The target is the flagellar basal body rod protein FlgB from Planctomycetota.

Target sequence: MNIGLDKTFGLLENMLDVSSLRHKVVANNIANVNTPGYKKMVVNFEGELEKAIQSSSQKNFNKFEPKVVISEDVVDGTLRNDGNTVDMEKEVATLLKNTGFYKIYSQLLAKKFDLVKAAIDGSKG

Starting minibinder: DYELRRLKLIRKSLKDMIRILKLLKKVLEDDGDDDDAEEVEEAIDMLDDLVDETSDQIDEEEEAIEREND

Computed backbone of the complex, before any changes:
Amino acid sequence: MNIGLDKTFGLLENMLDVSSLRHKVVANNIANVNTPGYKKMVVNFEGELEKAIQSSSQKNFNKFEPKVVISEDVVDGTLRNDGNTVDMEKEVATLLKNTGFYKIYSQLLAKKFDLVKAAIDGSKG
Amino acid sequence: DYELRRLKLIRKSLKDMIRILKLLKKVLEDDGDDDDAEEVEEAIDMLDDLVDETSDQIDEEEEAIEREND
Repeated sequence: MNIGLDKTFGLLENMLDVSSLRHKVVANNIANVNTPGYKKMVVNFEGELEKAIQSSSQKNFNKFEPKVVISEDVVDGTLRNDGNTVDMEKEVATLLKNTGFYKIYSQLLAKKFDLVKAAIDGSKG
Repeated sequence: DYELRRLKLIRKSLKDMIRILKLLKKVLEDDGDDDDAEEVEEAIDMLDDLVDETSDQIDEEEEAIEREND
């Protein structure tokens, strides 16, 4: 059994990195909720992950890169008079969702590290 | 209604999490990481419970609004 090099370890690290990036992007959107003309930014990752799985290709998912794009998502909300596209309630919901993902990915990675630590310590036998 | 909109956004977020975790679970199973896939399934089950709880709160809020409109 390959303790520290399984294929999904890289995917989990990438998903954790995506979560950290999305947290920063959402924080920047919130910081600019009152900036006239500001267009919110989003991280596009989960849609690309779904496409890769649907293609049935046996790809290395740990190389899958998140994309940060300027949002043109006017469908979810009314444009503000100042041209700002930030919807505070949606940003808060995204932050909550992202925090939940971060916790799950962190817990899975911590479990993998605990298995490596136990193997190294040898004392848990 | 502000509270109803808030509850529906939370429920949508929970359902989005479940969808992504199901994709992760499939990848883990396909790569032979069955223990990690089972861990993700447990998280999905917890989120399903939260979706049910949030749906109950949405139903209660909709009923309260209906009574006020009568």

Every structure and binding outcome here is a computer prediction, and none has been measured in the lab.

The first mutant makes the binder edits M17Q and A43G, and is predicted to weaken binding relative to the starting design, our initial reference. In the reference, M17 in helix 1 rests against the target's K97, G100 and F101, while A43 in helix 2 meets its I104. The mutant cannot be placed reliably on FlgB. Both edits remove nonpolar surface, and glycine can also loosen a helix, so either could be responsible.

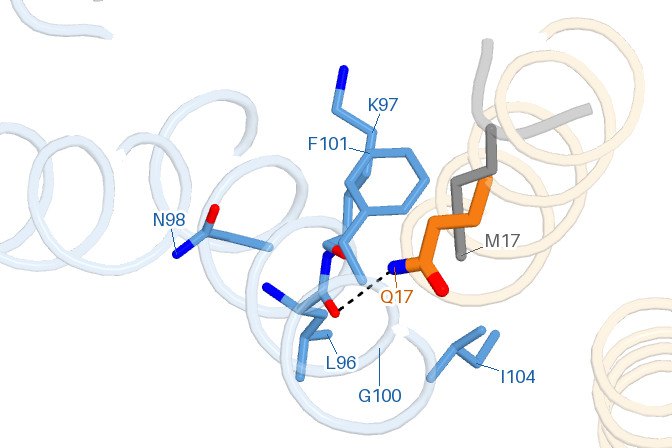
M17Q, with the old side chain in gray, the new one in orange, and target residues including K97, G100 and F101 in blue. Throughout, dashed lines are the polar contacts of just the one model drawn; the text follows the consensus of the predictions, so the two can differ.

Pairing M17T with L21I is also predicted to weaken binding. The binder's L21 lies one turn from M17 and covers the target's F101 and I104. No dependable complex emerges, but both replacements branch close to the backbone, which may suit this helix and its hydrophobic patch poorly.

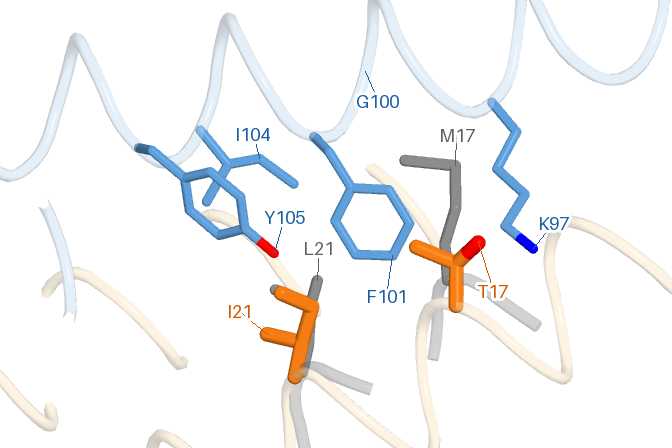
M17T and L21I beside the target's K97, F101 and I104.

S13F, on its own, is predicted to weaken binding. The small serine in helix 1 sits against the target's K97. The mutant's placement is uncertain, though a plausible reading is that a phenyl ring has no room here.

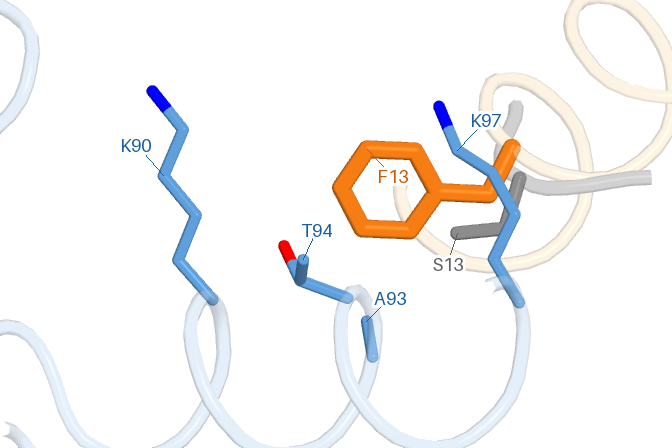
S13F near the target's A93 and K97.

With R19E and L28Y, predicted binding weakens. In helix 1, R19 forms a salt bridge with the target's E50, and L28 touches its T8. Glutamate would turn that attraction into repulsion, and tyrosine might crowd the threonine, but there is no trustworthy structure to check either idea against.

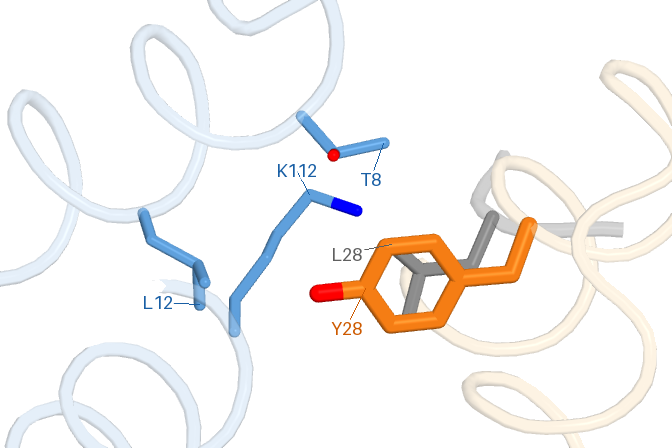
L28Y with the target's T8, L12 and K112.

The combination of R5K and E39K is predicted to weaken binding. R5, early in helix 1, pairs with the target's acidic D87 and E89, while E39 in helix 2 pairs with its K111 and leans on its L108. The mutant finds no convincing position. Reversing the charge at 39 looks the harsher change, although the edits are not tested separately.

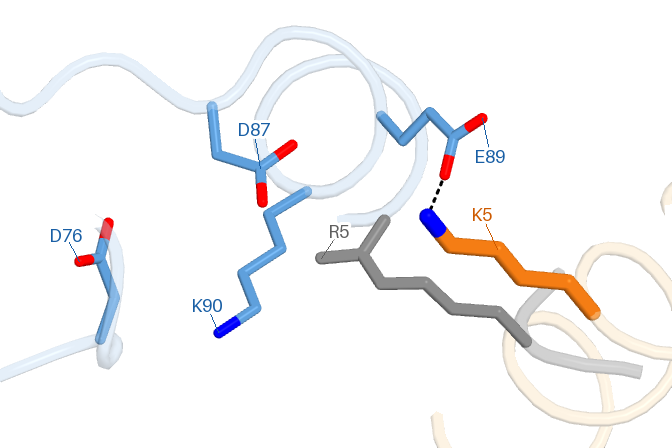
R5K among the target's D87, E89 and K90.

E39D leaves predicted binding about the same, and the reference stays. The shorter acid keeps the salt bridge to the target's K111 but gives up contact with its L108. Elsewhere, the binder's I10 settles against the target's L96. Side chain length seems to matter little at 39.

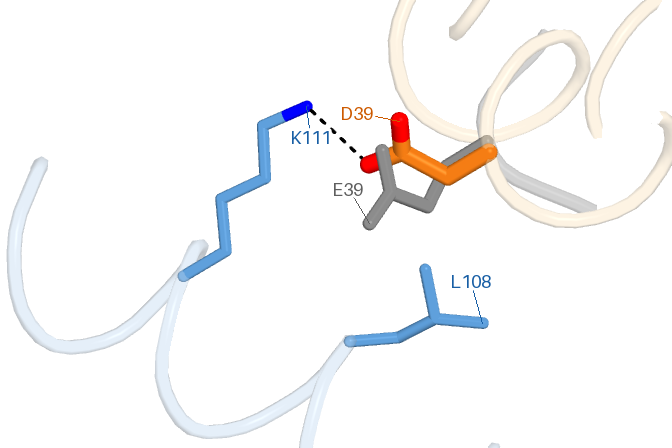
E39D next to the target's L108 and K111.

Together, I20L and V27A are predicted to weaken binding. Along helix 1, I20 contacts the target's E46 and F101, and V27 nestles among its L11, I53 and F61. Alanine probably underfills that hydrophobic cluster, and leucine changes the shape at 20, but the mutant's contacts are too uncertain to tell.

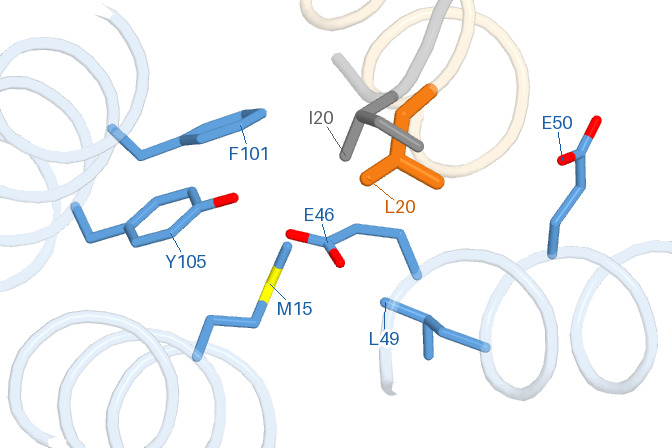
I20L with target residues including E46 and F101.

A mutant carrying R5Y and L23M shows essentially no change in predicted binding and is not kept. Tyrosine replaces the arginine's salt bridges with a hydrogen bond to the target's D87 and packing against its E89. It also removes a positive charge near the target's K90, which may offset the loss. At binder position 23, methionine meets the target's E50 and I53 just as leucine does.

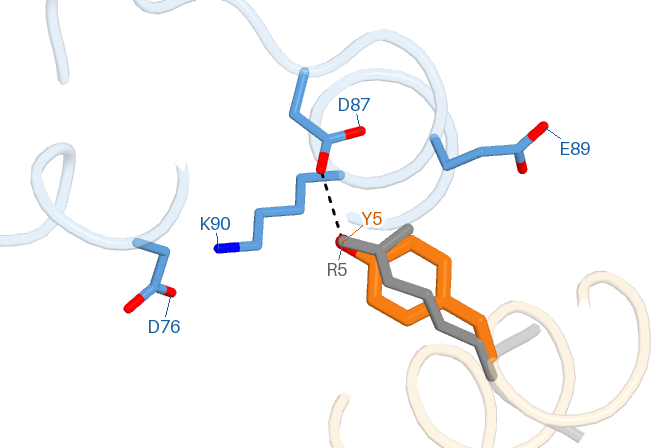
R5Y beside the target's D87, E89 and K90.

S13A is predicted to strengthen binding, and this mutant becomes the reference. Where serine presses on the target's K97, alanine only grazes that residue and A93, and the binder's I10 gains contact with the target's L96. That same contact appears with E39D without any benefit, so it is an incomplete explanation. Alanine may help because it favors a helix while staying small, which also fits the result for phenylalanine.

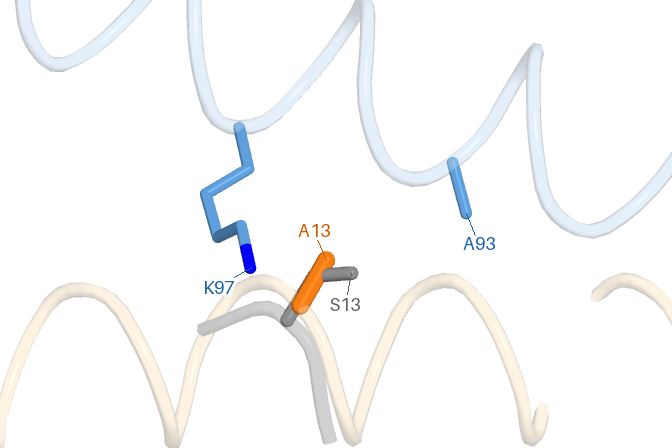
S13A with the target's A93 and K97.

Against the new reference, E39N makes little difference to predicted binding and is set aside. Neutral asparagine loses the salt bridge and only brushes the target's L108 and K111. The bridge therefore seems dispensable, though a positive charge here could still be unwelcome.

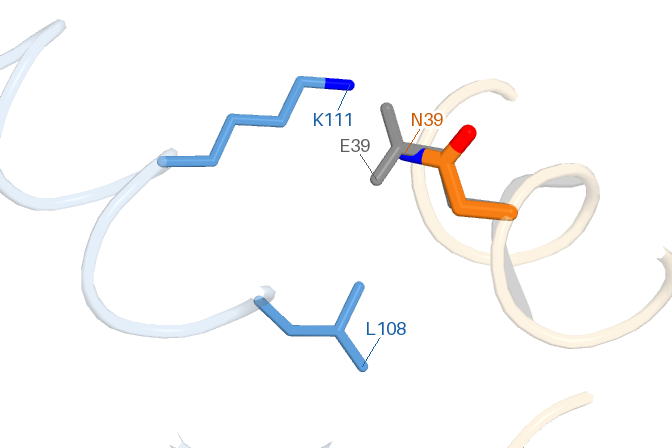
E39N near the target's L108 and K111.

D36T and A43N, both in helix 2, are predicted to strengthen binding greatly, and both join the reference. Position 36 trades a salt bridge with the target's K112 for light contact with its L12, L108 and K112. N43 rests against the target's I104, which alanine hardly reaches in the previous reference. Meanwhile, the binder's L24 gains the target's M15 and loses its Y105. Less charge beside the leucines and a fuller fit at 43 could each help, but neither edit can claim the gain alone.

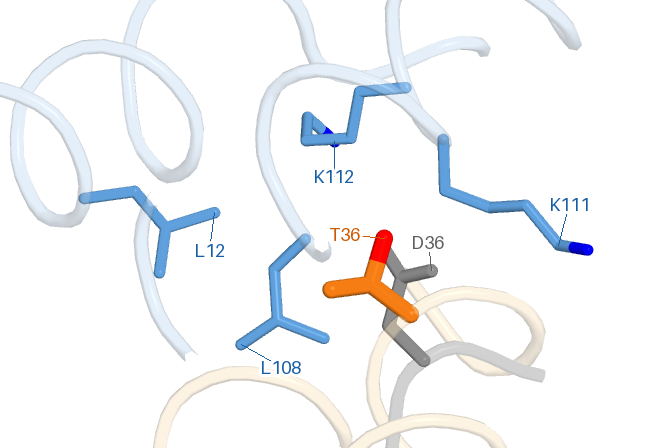
D36T among the target's L12, L108 and K112.

L9A is predicted to weaken binding. The helix 1 leucine lies across the target's E89 and K90, whereas alanine merely skims its A93. Charged side chains have nonpolar stems, and covering them probably takes a larger residue. The binder's D31 also ends up near the target's similarly negative D6.

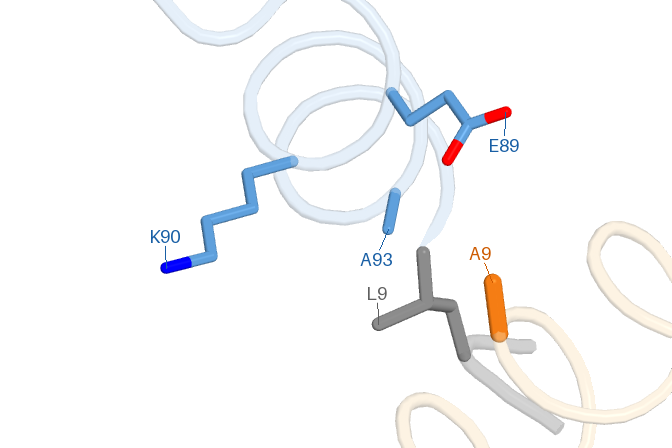
L9A with the target's E89, K90 and A93.

The helix 1 edit L24M weakens predicted binding too. Methionine keeps leucine's contacts with the target's L11, L12 and M15 and adds its Y105, while the binder's T36 closes on the target's L108. These contacts do not explain the loss, though the more flexible methionine may cost more to hold in place.

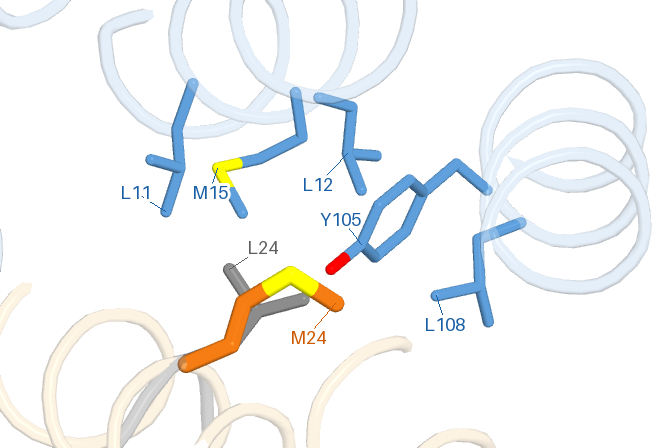
L24M among the target's L11, L12, M15 and Y105.

Combining D16F with L23I is predicted to weaken binding. D16, in the middle of helix 1, forms a salt bridge with the target's K97. Phenylalanine replaces it with packing against the target's E46, K97 and F101, while position 23 keeps the same partners. The lost charge pair is the likelier cause, though isoleucine could contribute.

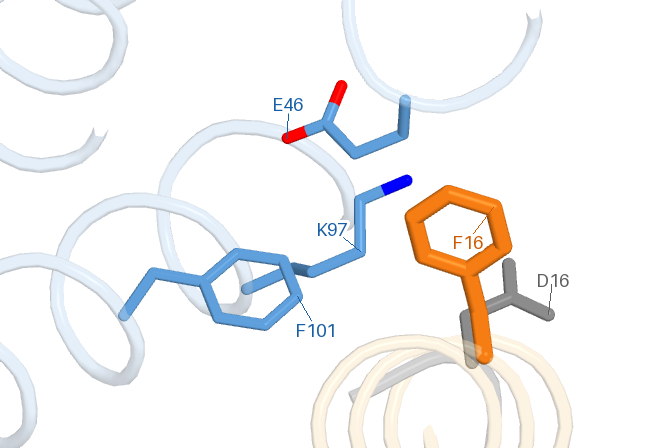
D16F beside the target's E46, K97 and F101.

For D16Q with L47P, the prediction is again weaker binding. Glutamine offers the target's K97 a hydrogen bond in place of the salt bridge. Proline loses leucine's faint contact with the target's I104 and may distort helix 2. Closer contact between the binder's A13 and the target's A93 apparently does not compensate.

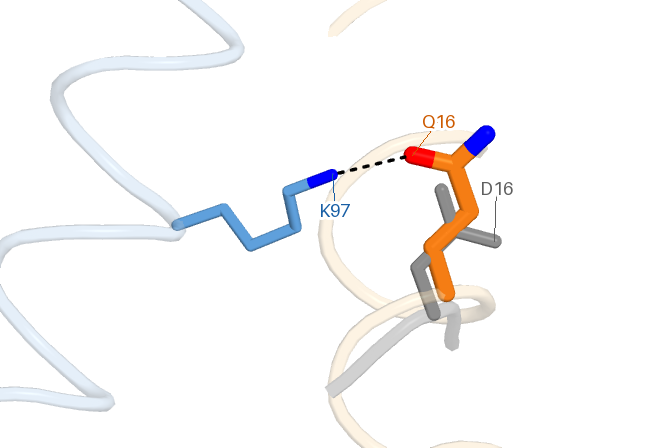
D16Q next to the target's K97.

D16K alone is predicted to weaken binding sharply. The salt bridge to the target's K97 gives way to two positive charges side by side. Taken with the milder losses in the mutants that are neutral at 16, this suggests that charge is what matters here.

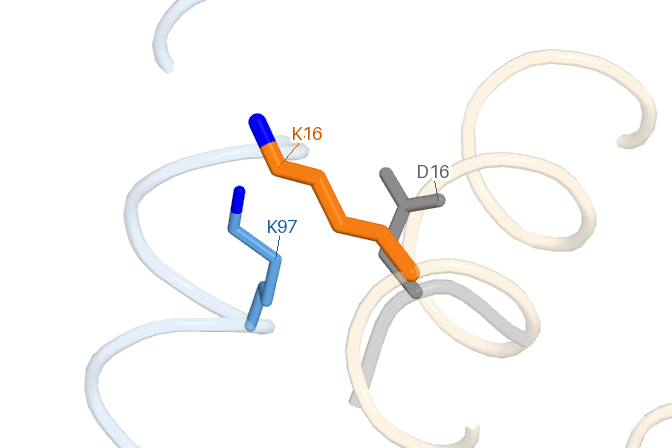
D16K and the target's K97.

I10T with D35F is predicted to strengthen binding, and both edits are kept. In helix 1, threonine makes lighter contact with the target's L96 than isoleucine does. In helix 2, phenylalanine lies against the target's L115, as the aspartate does before it. A nonpolar ring is a more natural partner for leucine than an acid is, which may explain the gain, but the two edits are not separated.

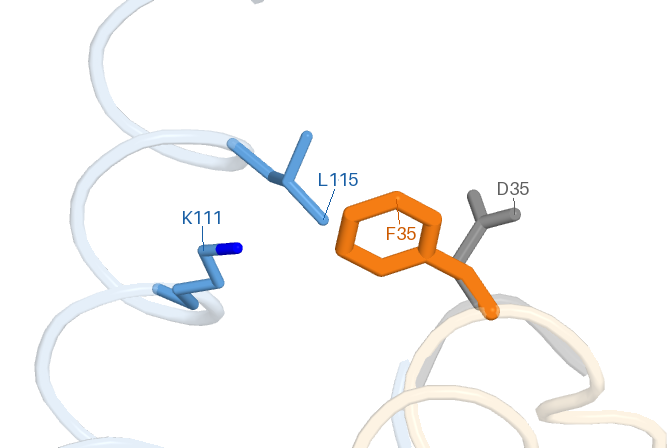
D35F near the target's K111 and L115.

This mutant is the best design overall. It carries I10T, S13A, D35F, D36T and A43N, has a confidently modelled interface, and is predicted to bind far more strongly than the start.

Final sequence: DYELRRLKLTRKALKDMIRILKLLKKVLEDDGDDFTAEEVEENIDMLDDLVDETSDQIDEEEEAIEREND

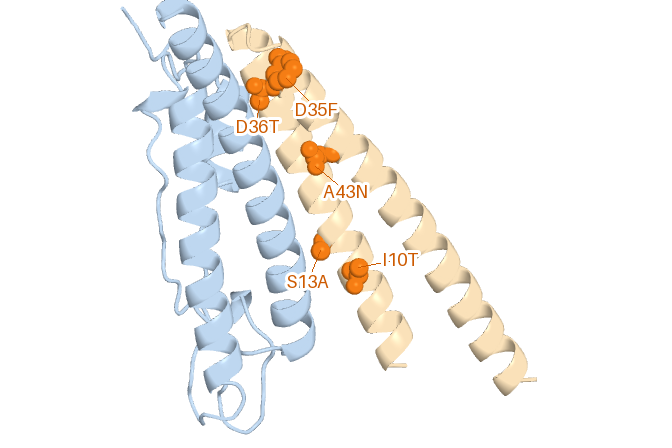
The final complex, with the target in pale blue, the binder in pale orange, and side chains that differ from the start as orange spheres.

For FlgB, the predictions favor a hydrophobic stripe along binder helix 1. The binder's M17, I20 and L21 gather around the target's F101, while its L24 and V27 meet the patch around the target's L11. Every mutant that alters these positions is predicted to bind less well, although only L24 is tested alone. Nearby, the predictions favor leucine over alanine at binder position 9, a small helix-forming residue at 13 and, especially, an acid at 16 to meet the target's K97.

On helix 2, they favor phenylalanine at 35 against the target's L115 (tested together with T10 in helix 1), and the uncharged pair T36 and N43 beside the target's L108 and I104. Binder positions 5, 23 and 39 tolerate some substitution. The clearest things to avoid are a positive charge at 16 and bulk at 13. With less certainty, since the evidence comes from paired edits, the predictions also argue against reversing the charge at 19 or 39 and against putting glycine or proline into helix 2.